Interviewer: The target is a DUF2267 domain-containing protein from Halobacteria: MNFDEFTGEVQHRLELPGTGEAVRATRATMMTLGQRIPADNAEDLAASLPMEVKWYLTDAVDEHGERFDWSTFLDRVAEIEQADPADAAYHARVVVDLVRECVPESDFQQLRDQLPEDEDRGNWGKLFEVVDSGGWSEH

The starting nanobody, numbered sequentially along its chain, is: QVQLVESGGGLVQAGDSLRLSCAASGRDVRFSELGWFRQAPGKERERVASISVFGVRTDYADSVKGRFTISRDNAKRTLYLQMNTLKPEDTAVYYCAAREFLKPPYWGQGTQVTVSS

The two are predicted to dock like this:
Amino acid sequence: MNFDEFTGEVQHRLELPGTGEAVRATRATMMTLGQRIPADNAEDLAASLPMEVKWYLTDAVDEHGERFDWSTFLDRVAEIEQADPADAAYHARVVVDLVRECVPESDFQQLRDQLPEDEDRGNWGKLFEVVDSGGWSEH
Amino acid sequence: QVQLVESGGGLVQAGDSLRLSCAASGRDVRFSELGWFRQAPGKERERVASISVFGVRTDYADSVKGRFTISRDNAKRTLYLQMNTLKPEDTAVYYCAAREFLKPPYWGQGTQVTVSS
């Protein structure tokens, strides 16, 4: 899977008018995630991603990652991609769900383990709302 | 409209192999997670295998792990199930399924697989 396929699927899922918006959403989400998580976890996750997505994730890392919550993550993503916060939140959730489909389950679980989901410990469950809504259930 | 059409079912002996195919018509399945399900008489439909949009993640029921292999060919809009070392317990109607992002799954009509001793 290459960068054009990844961003094309982002565009499709988000129903975006062009690939430029999909690239901005992907870049904003992955760069900000790279700021948050330790460099080793970022490198492990990136090993299964397209080269350009890998670069977004690994360019901003430091060894231990910066500690911030979902609210700060959203503010940064919205600013980088120049979208309102509601759109930015949905964009980030969908990009992370696509990352889940591209990487080994163990690598994705390691990402989740770095992001405490409880409201009083960072509220990172908000990032995984699309991930958690999936499945083969009939409606 | 989406139609999913299974083929390749039949009657075989225990230990034989079969390859099931599922062809999509009416739309492009490149944007869908795909799966094989089966239902034996008197039992609930169960997931046999699934494959992600890009084919990177696969998942199998424990009862078929190591014997069955799911694959997809997006250029041909086709899903496959290679079934090796078939057992009488594998006797069922096999259904192809497709699930678009955040939408209910679409189902095929099914193909019968019967494995005799």

Designer: Every structure and binding outcome here comes from prediction, not measurement.

Interviewer: True or false: the L34Y/A98G nanobody is predicted to bind less tightly than the starting one.

Designer: False; it is predicted to bind more tightly, and becomes the working design. Position 34 in CDR1 and position 98 in CDR3 only graze target W136, before and after. Binder F54 trades target E5 for F6, and binder R99 loses a backbone hydrogen bond to target G135. These contacts don't readily explain the gain.

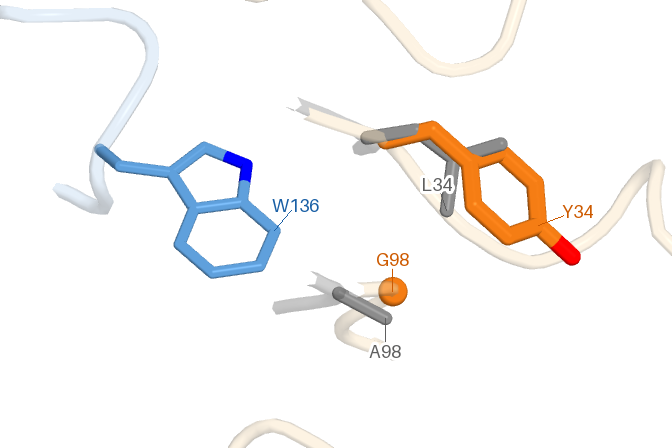
L34Y/A98G near target W136, with old side chains gray, new ones orange and target residues blue. Throughout, dashed lines are the polar contacts of just the one model drawn; the discussion ignores those that don't recur across predictions.

Interviewer: Does R99K make the nanobody a weaker binder in the prediction?

Designer: Not weaker, just about equivalent, so the change is set aside. This CDR3 residue lies against target W136 as either arginine or lysine, both long and positively charged. Binder E33 also comes near the like-charged target E101.

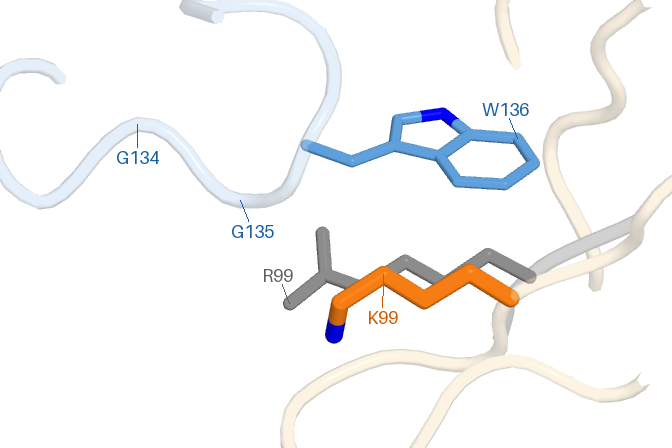
R99K beside target G134, G135 and W136.

Interviewer: Does E33L/G35F/G98I show enhanced predicted affinity over the working design?

Designer: No, comparable, and the working design stays. The nanobody docks differently, though. In CDR1, position 33 leaves target W136 and, as leucine, rests on target E52 and Y56. The bulkier binder residues F35 and I98 have no steady contact, where the glycines brush W136. Perhaps the added bulk doesn't suit the original pose.

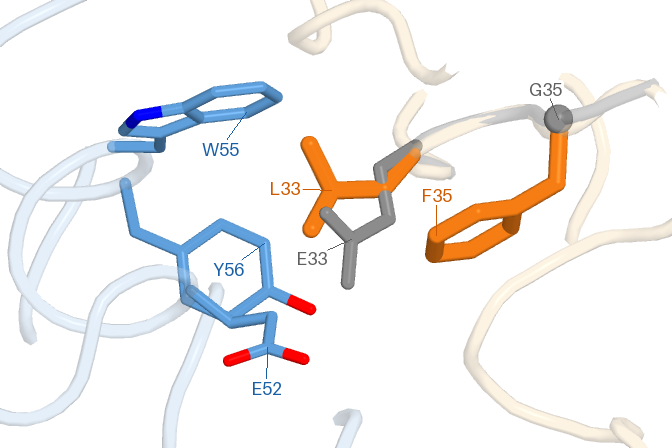
E33L/G35F with target E52, W55 and Y56, the old binder laid onto the new pose.

Interviewer: What does Y34L/V53I/G98A do to the modelled strength of the complex?

Designer: It weakens it, so we drop it. Two changes restore starting residues, still just skimming target W136, while CDR2 position 53 meets target E101 as either valine or isoleucine. Binder F31 loses target H12, binder F54 loses target F6 and E9, and binder D59 approaches the like-charged target E105. The lost aromatic packing may be the cost.

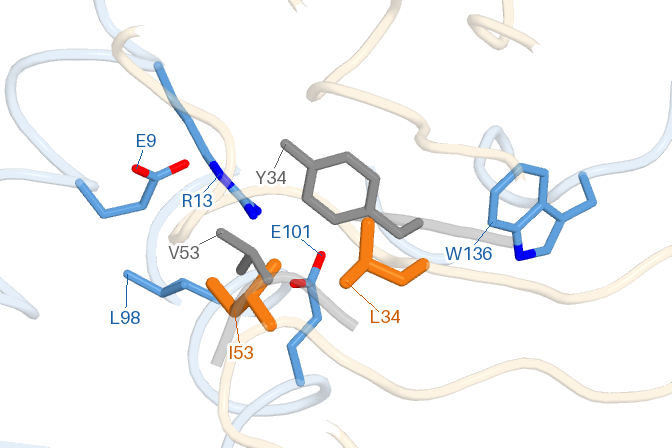
V53I/Y34L with target E9, R13, L98, E101 and W136.

Interviewer: True or false: E33N/Y34W is expected to bind less tightly than the working design.

Designer: True, and it isn't kept. Binder N33 stays on target W136 and adds a hydrogen bond to target E101, while W34, like the tyrosine, hardly reaches W136. Binder R99 even regains its bond to target G135. The contacts leave the decline unexplained; extra hydrogen bonds don't guarantee a better prediction.

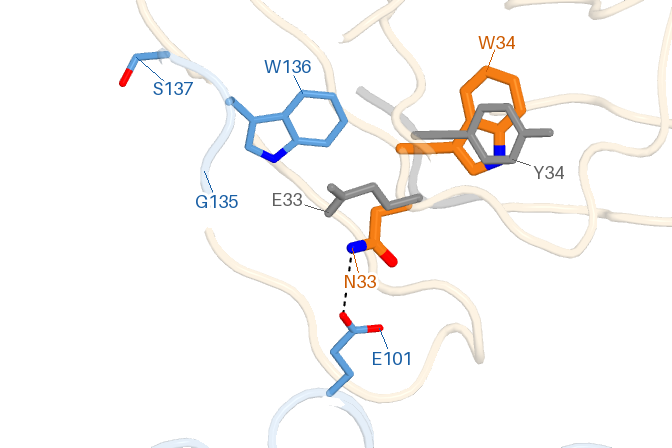
E33N/Y34W with target E101, G135, W136 and S137.

Interviewer: Can you tell me whether E33D/V56S/G98A makes a weaker predicted binder?

Designer: Yes, much weaker, so it is discarded. No reliable docking emerges. In the working design, binder E33 rests on target W136, and V56 in CDR2 on target C102 and V103. Shortening one and making the other polar could erode that packing, but neither is tried alone.

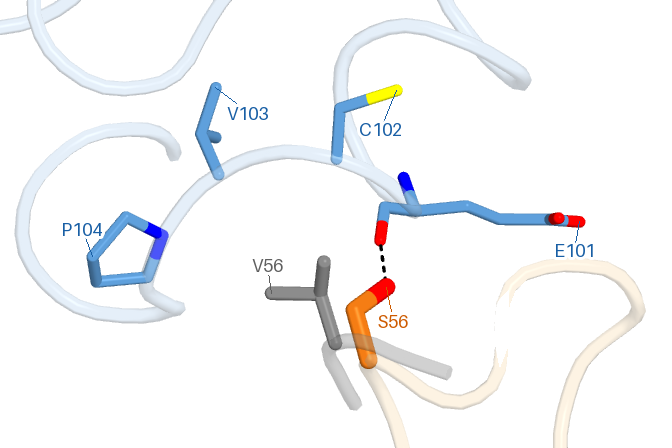
V56S near target E101, C102, V103 and P104.

Interviewer: Is affinity predicted to be enhanced with F31V/Y34K/R99L?

Designer: No, greatly diminished, with no convincing placement, and the working design stands. Valine removes the CDR1 ring lying against target E9 and H12, lysine adds charge at position 34, and leucine replaces the arginine on target W136. Any of them might contribute.

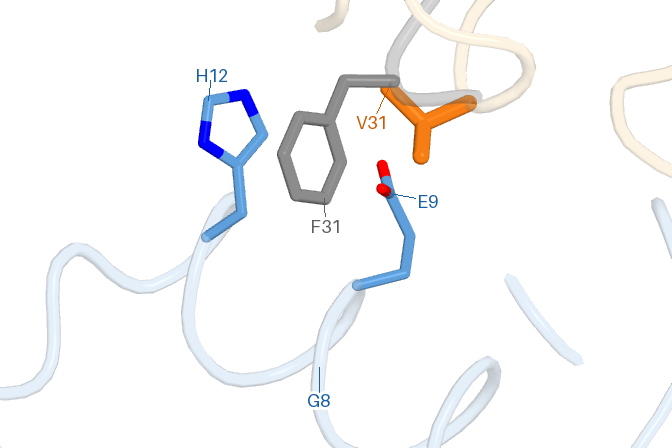
F31V near target G8, E9 and H12.

Interviewer: How does S52F/V56T/F101L affect the computed strength of the complex?

Designer: It weakens it severely, leaving no trustworthy pose, so nothing carries forward. In CDR2, a large ring replaces a serine that just reaches target E101, and threonine brings a hydroxyl to the valine's place on target C102 and V103. In CDR3, binder F101 spans target R13, V94 and V130, which leucine may cover less well.

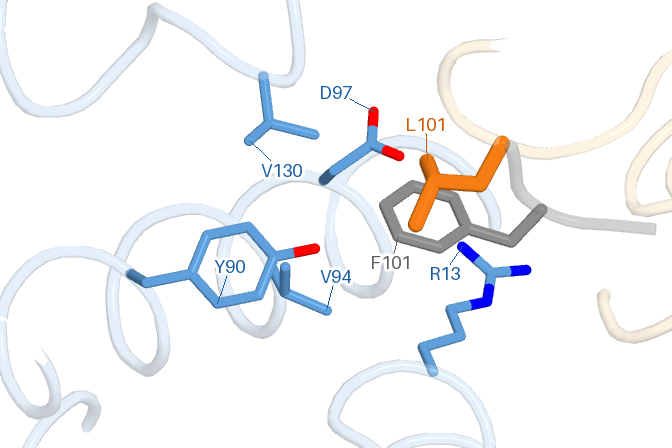
F101L with target R13, Y90, V94, D97 and V130.

Interviewer: True or false: S52I is predicted to bind less tightly than the working design.

Designer: False; the prediction is tighter, and this becomes the working design. Where serine makes only glancing contact with target E101, isoleucine packs against it, plausibly using the glutamate's hydrocarbon stretch. Binder R30 also gains a salt bridge to target E9 and a hydrogen bond to H12, while binder F31 leaves both. The single change earns the credit, though part of its effect may be indirect.

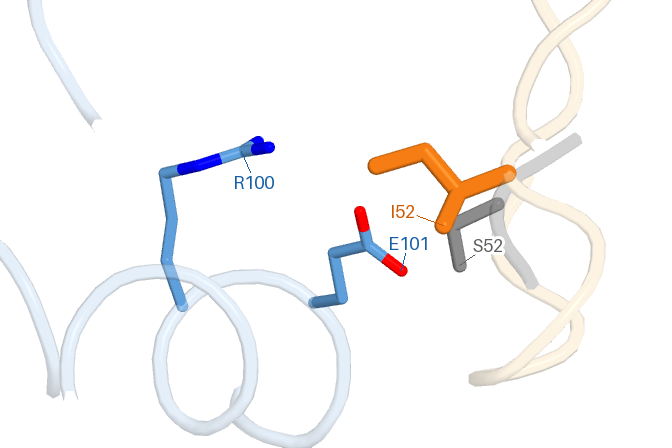
S52I beside target R100 and E101.

Interviewer: I wonder whether R99L alone makes a weaker binder in the prediction.

Designer: Yes, far weaker, with no dependable pose, so arginine stays. In the current working design, binder R99 lies along target G134 and W136 and hydrogen-bonds to the G135 backbone. Leucine is shorter, uncharged and has no side-chain donor. Since lysine is tolerated, I infer that this target loop prefers a long, positive side chain.

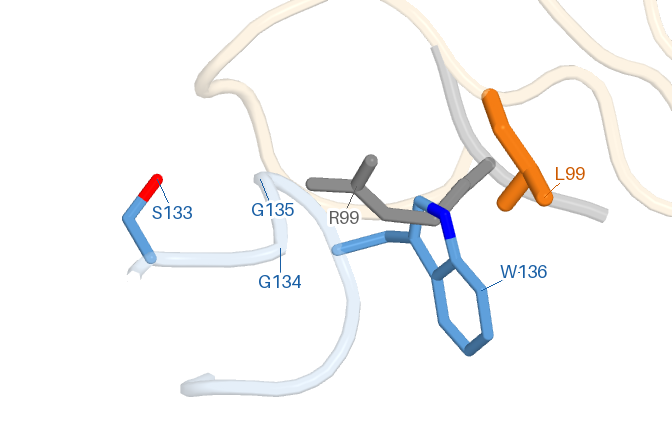
R99L with target S133, G134, G135 and W136.

Interviewer: Does Y34W/F101I/L102I show enhanced modelled affinity?

Designer: No, sharply diminished, and it is rejected. The nanobody finds no clear placement. Position 34 is marginal to the interface, but binder F101 covers target R13, V94 and V130, and its CDR3 neighbour L102 leans on target Y90. Isoleucines remain hydrophobic but branch nearer the backbone, so shape may matter here.

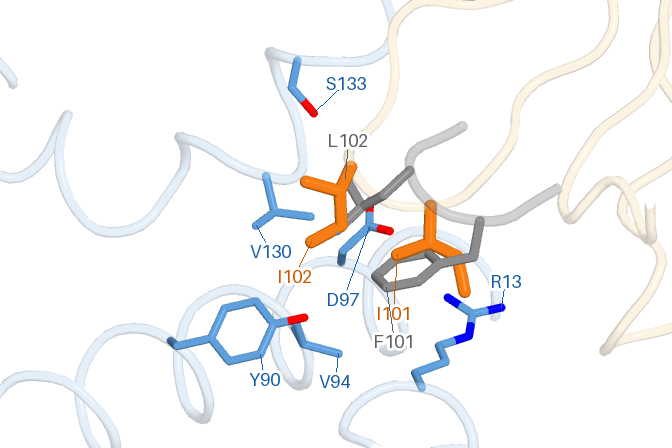
F101I/L102I with target R13, Y90, V94, D97, V130 and S133.

Interviewer: What does I52H/F101E/L102Y do to the predicted strength of the complex?

Designer: It weakens it greatly, with no credible docking, so the working design holds. Histidine replaces the isoleucine against target E101, tyrosine enlarges the residue on target Y90, and glutamate puts a charge where phenylalanine covers two target valines. Each replacement of binder F101 accompanies a steep fall, though always alongside other changes.

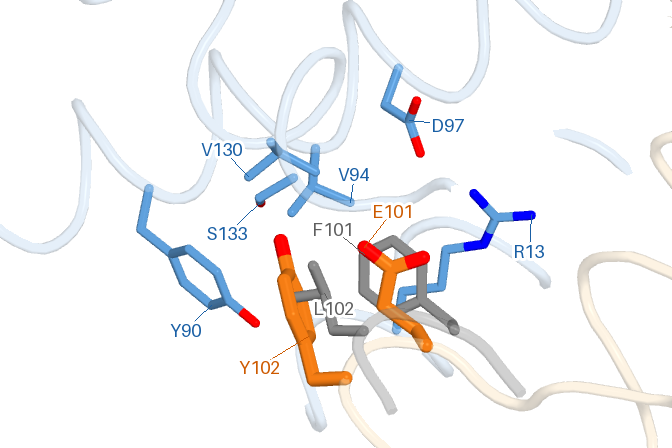
F101E/L102Y with target R13, Y90, V94, D97, V130 and S133.

Interviewer: True or false: V56R/D59N/R99K is expected to bind less tightly than the working design.

Designer: False; it is expected to bind more tightly, and all three changes are carried forward. Binder V56 has no steady contact by now, whereas R56 forms a salt bridge with target E5. Also in CDR2, N59 rests against target E105 without aspartate's repulsion. Binder K99 stays on target W136, with the backbone hydrogen bond moving from G135 to G134. Salt bridges also appear from binder E33 to target R100 and binder R47 to target E105. As R99K alone makes little difference earlier, better charge matching in CDR2 is a plausible cause.

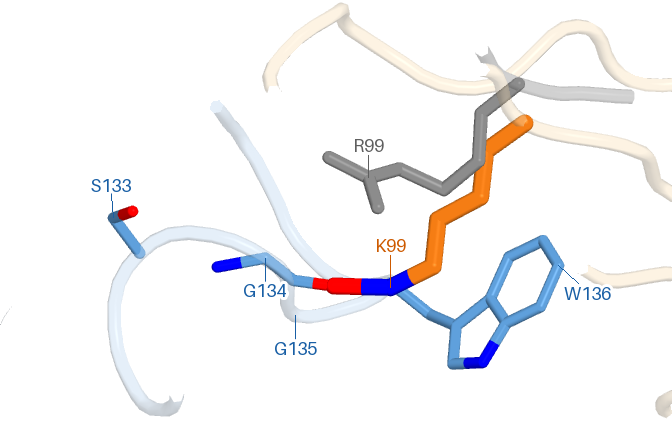
R99K with target S133, G134, G135 and W136.

Interviewer: Would R30E/S32T/G98A make this a weaker predicted binder?

Designer: Not weaker; stronger, in fact, and it becomes the working design. In CDR1, R30 no longer has a steady partner, while E30 hydrogen-bonds to target H12, despite sitting near the like-charged target E9. Binder T32 brushes target R13, as serine does, and also E101. Position 98 still only grazes target W136. The histidine bond may help, but no variant isolates it.

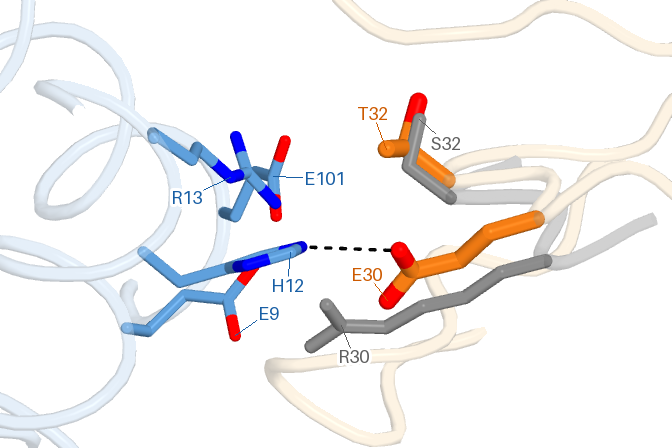
R30E/S32T with target E9, H12, R13 and E101.

Interviewer: Does T32W/Y34I/N59K show enhanced computed affinity over the working design?

Designer: No, heavily diminished, with no reliable pose, so it is left behind. Tryptophan may crowd the spot where binder T32 skims target R13 and E101, and isoleucine removes the ring at position 34. Lysine might seem suited to target E105, but it replaces an asparagine already hydrogen-bonded there. Their separate effects are unknown.

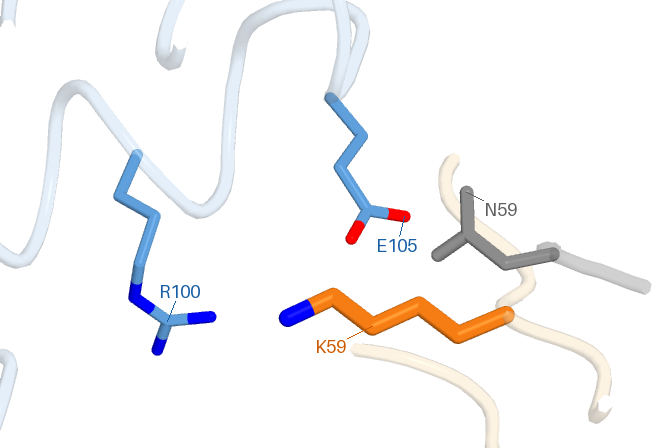
N59K near target R100 and E105.

Interviewer: Which design comes out best overall?

Designer: The one carrying R30E/S32T/L34Y/S52I/V56R/D59N/R99K, with position 98 back to alanine. It has a confidently modelled interface and is predicted to bind far better than the start: QVQLVESGGGLVQAGDSLRLSCAASGRDVEFTEYGWFRQAPGKERERVASIIVFGRRTNYADSVKGRFTISRDNAKRTLYLQMNTLKPEDTAVYYCAAKEFLKPPYWGQGTQVTVSS

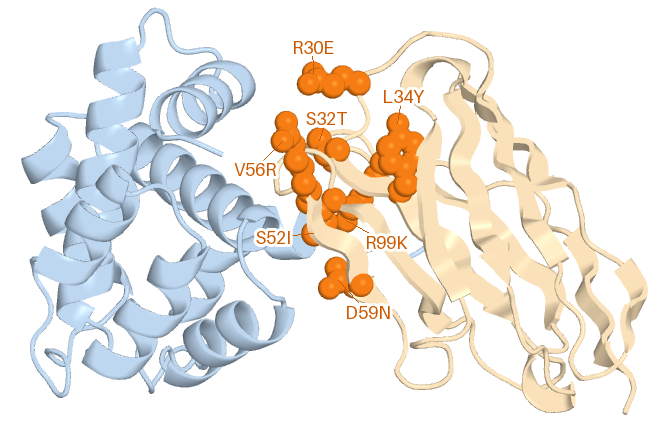
The whole final complex, with the target pale blue, the binder pale orange and side chains that differ from the start as orange spheres.

Interviewer: What does this target want from a binder?

Designer: The predictions favor aromatic and hydrophobic anchors. Binder F54 covers target M1, E5, F6, E9, L98 and C102. Binder F101 and L102 cover the patch of target R13, Y90, V94 and V130. Binder E33, F37, A97, K99, P105 and W107 surround target W136. The clearest single-change lessons are isoleucine over serine at binder position 52, against target E101, and arginine or lysine over leucine at 99.

Around these, the predictions favor matched polar partners: binder N59 and R47 for target E105, binder R45 for target E138, binder E33 for target R100, and binder E30 for target H12. Binder R57 bonds to target S48 and the C102 backbone. Arginine at binder position 56 belongs to a favorable combination, although its salt bridge doesn't persist in the final model.

The predictions argue most directly against leucine at binder position 99. Less certainly, because those changes come in groups, they discourage replacing binder F101, reshaping L102, or putting large rings at positions 32 and 52.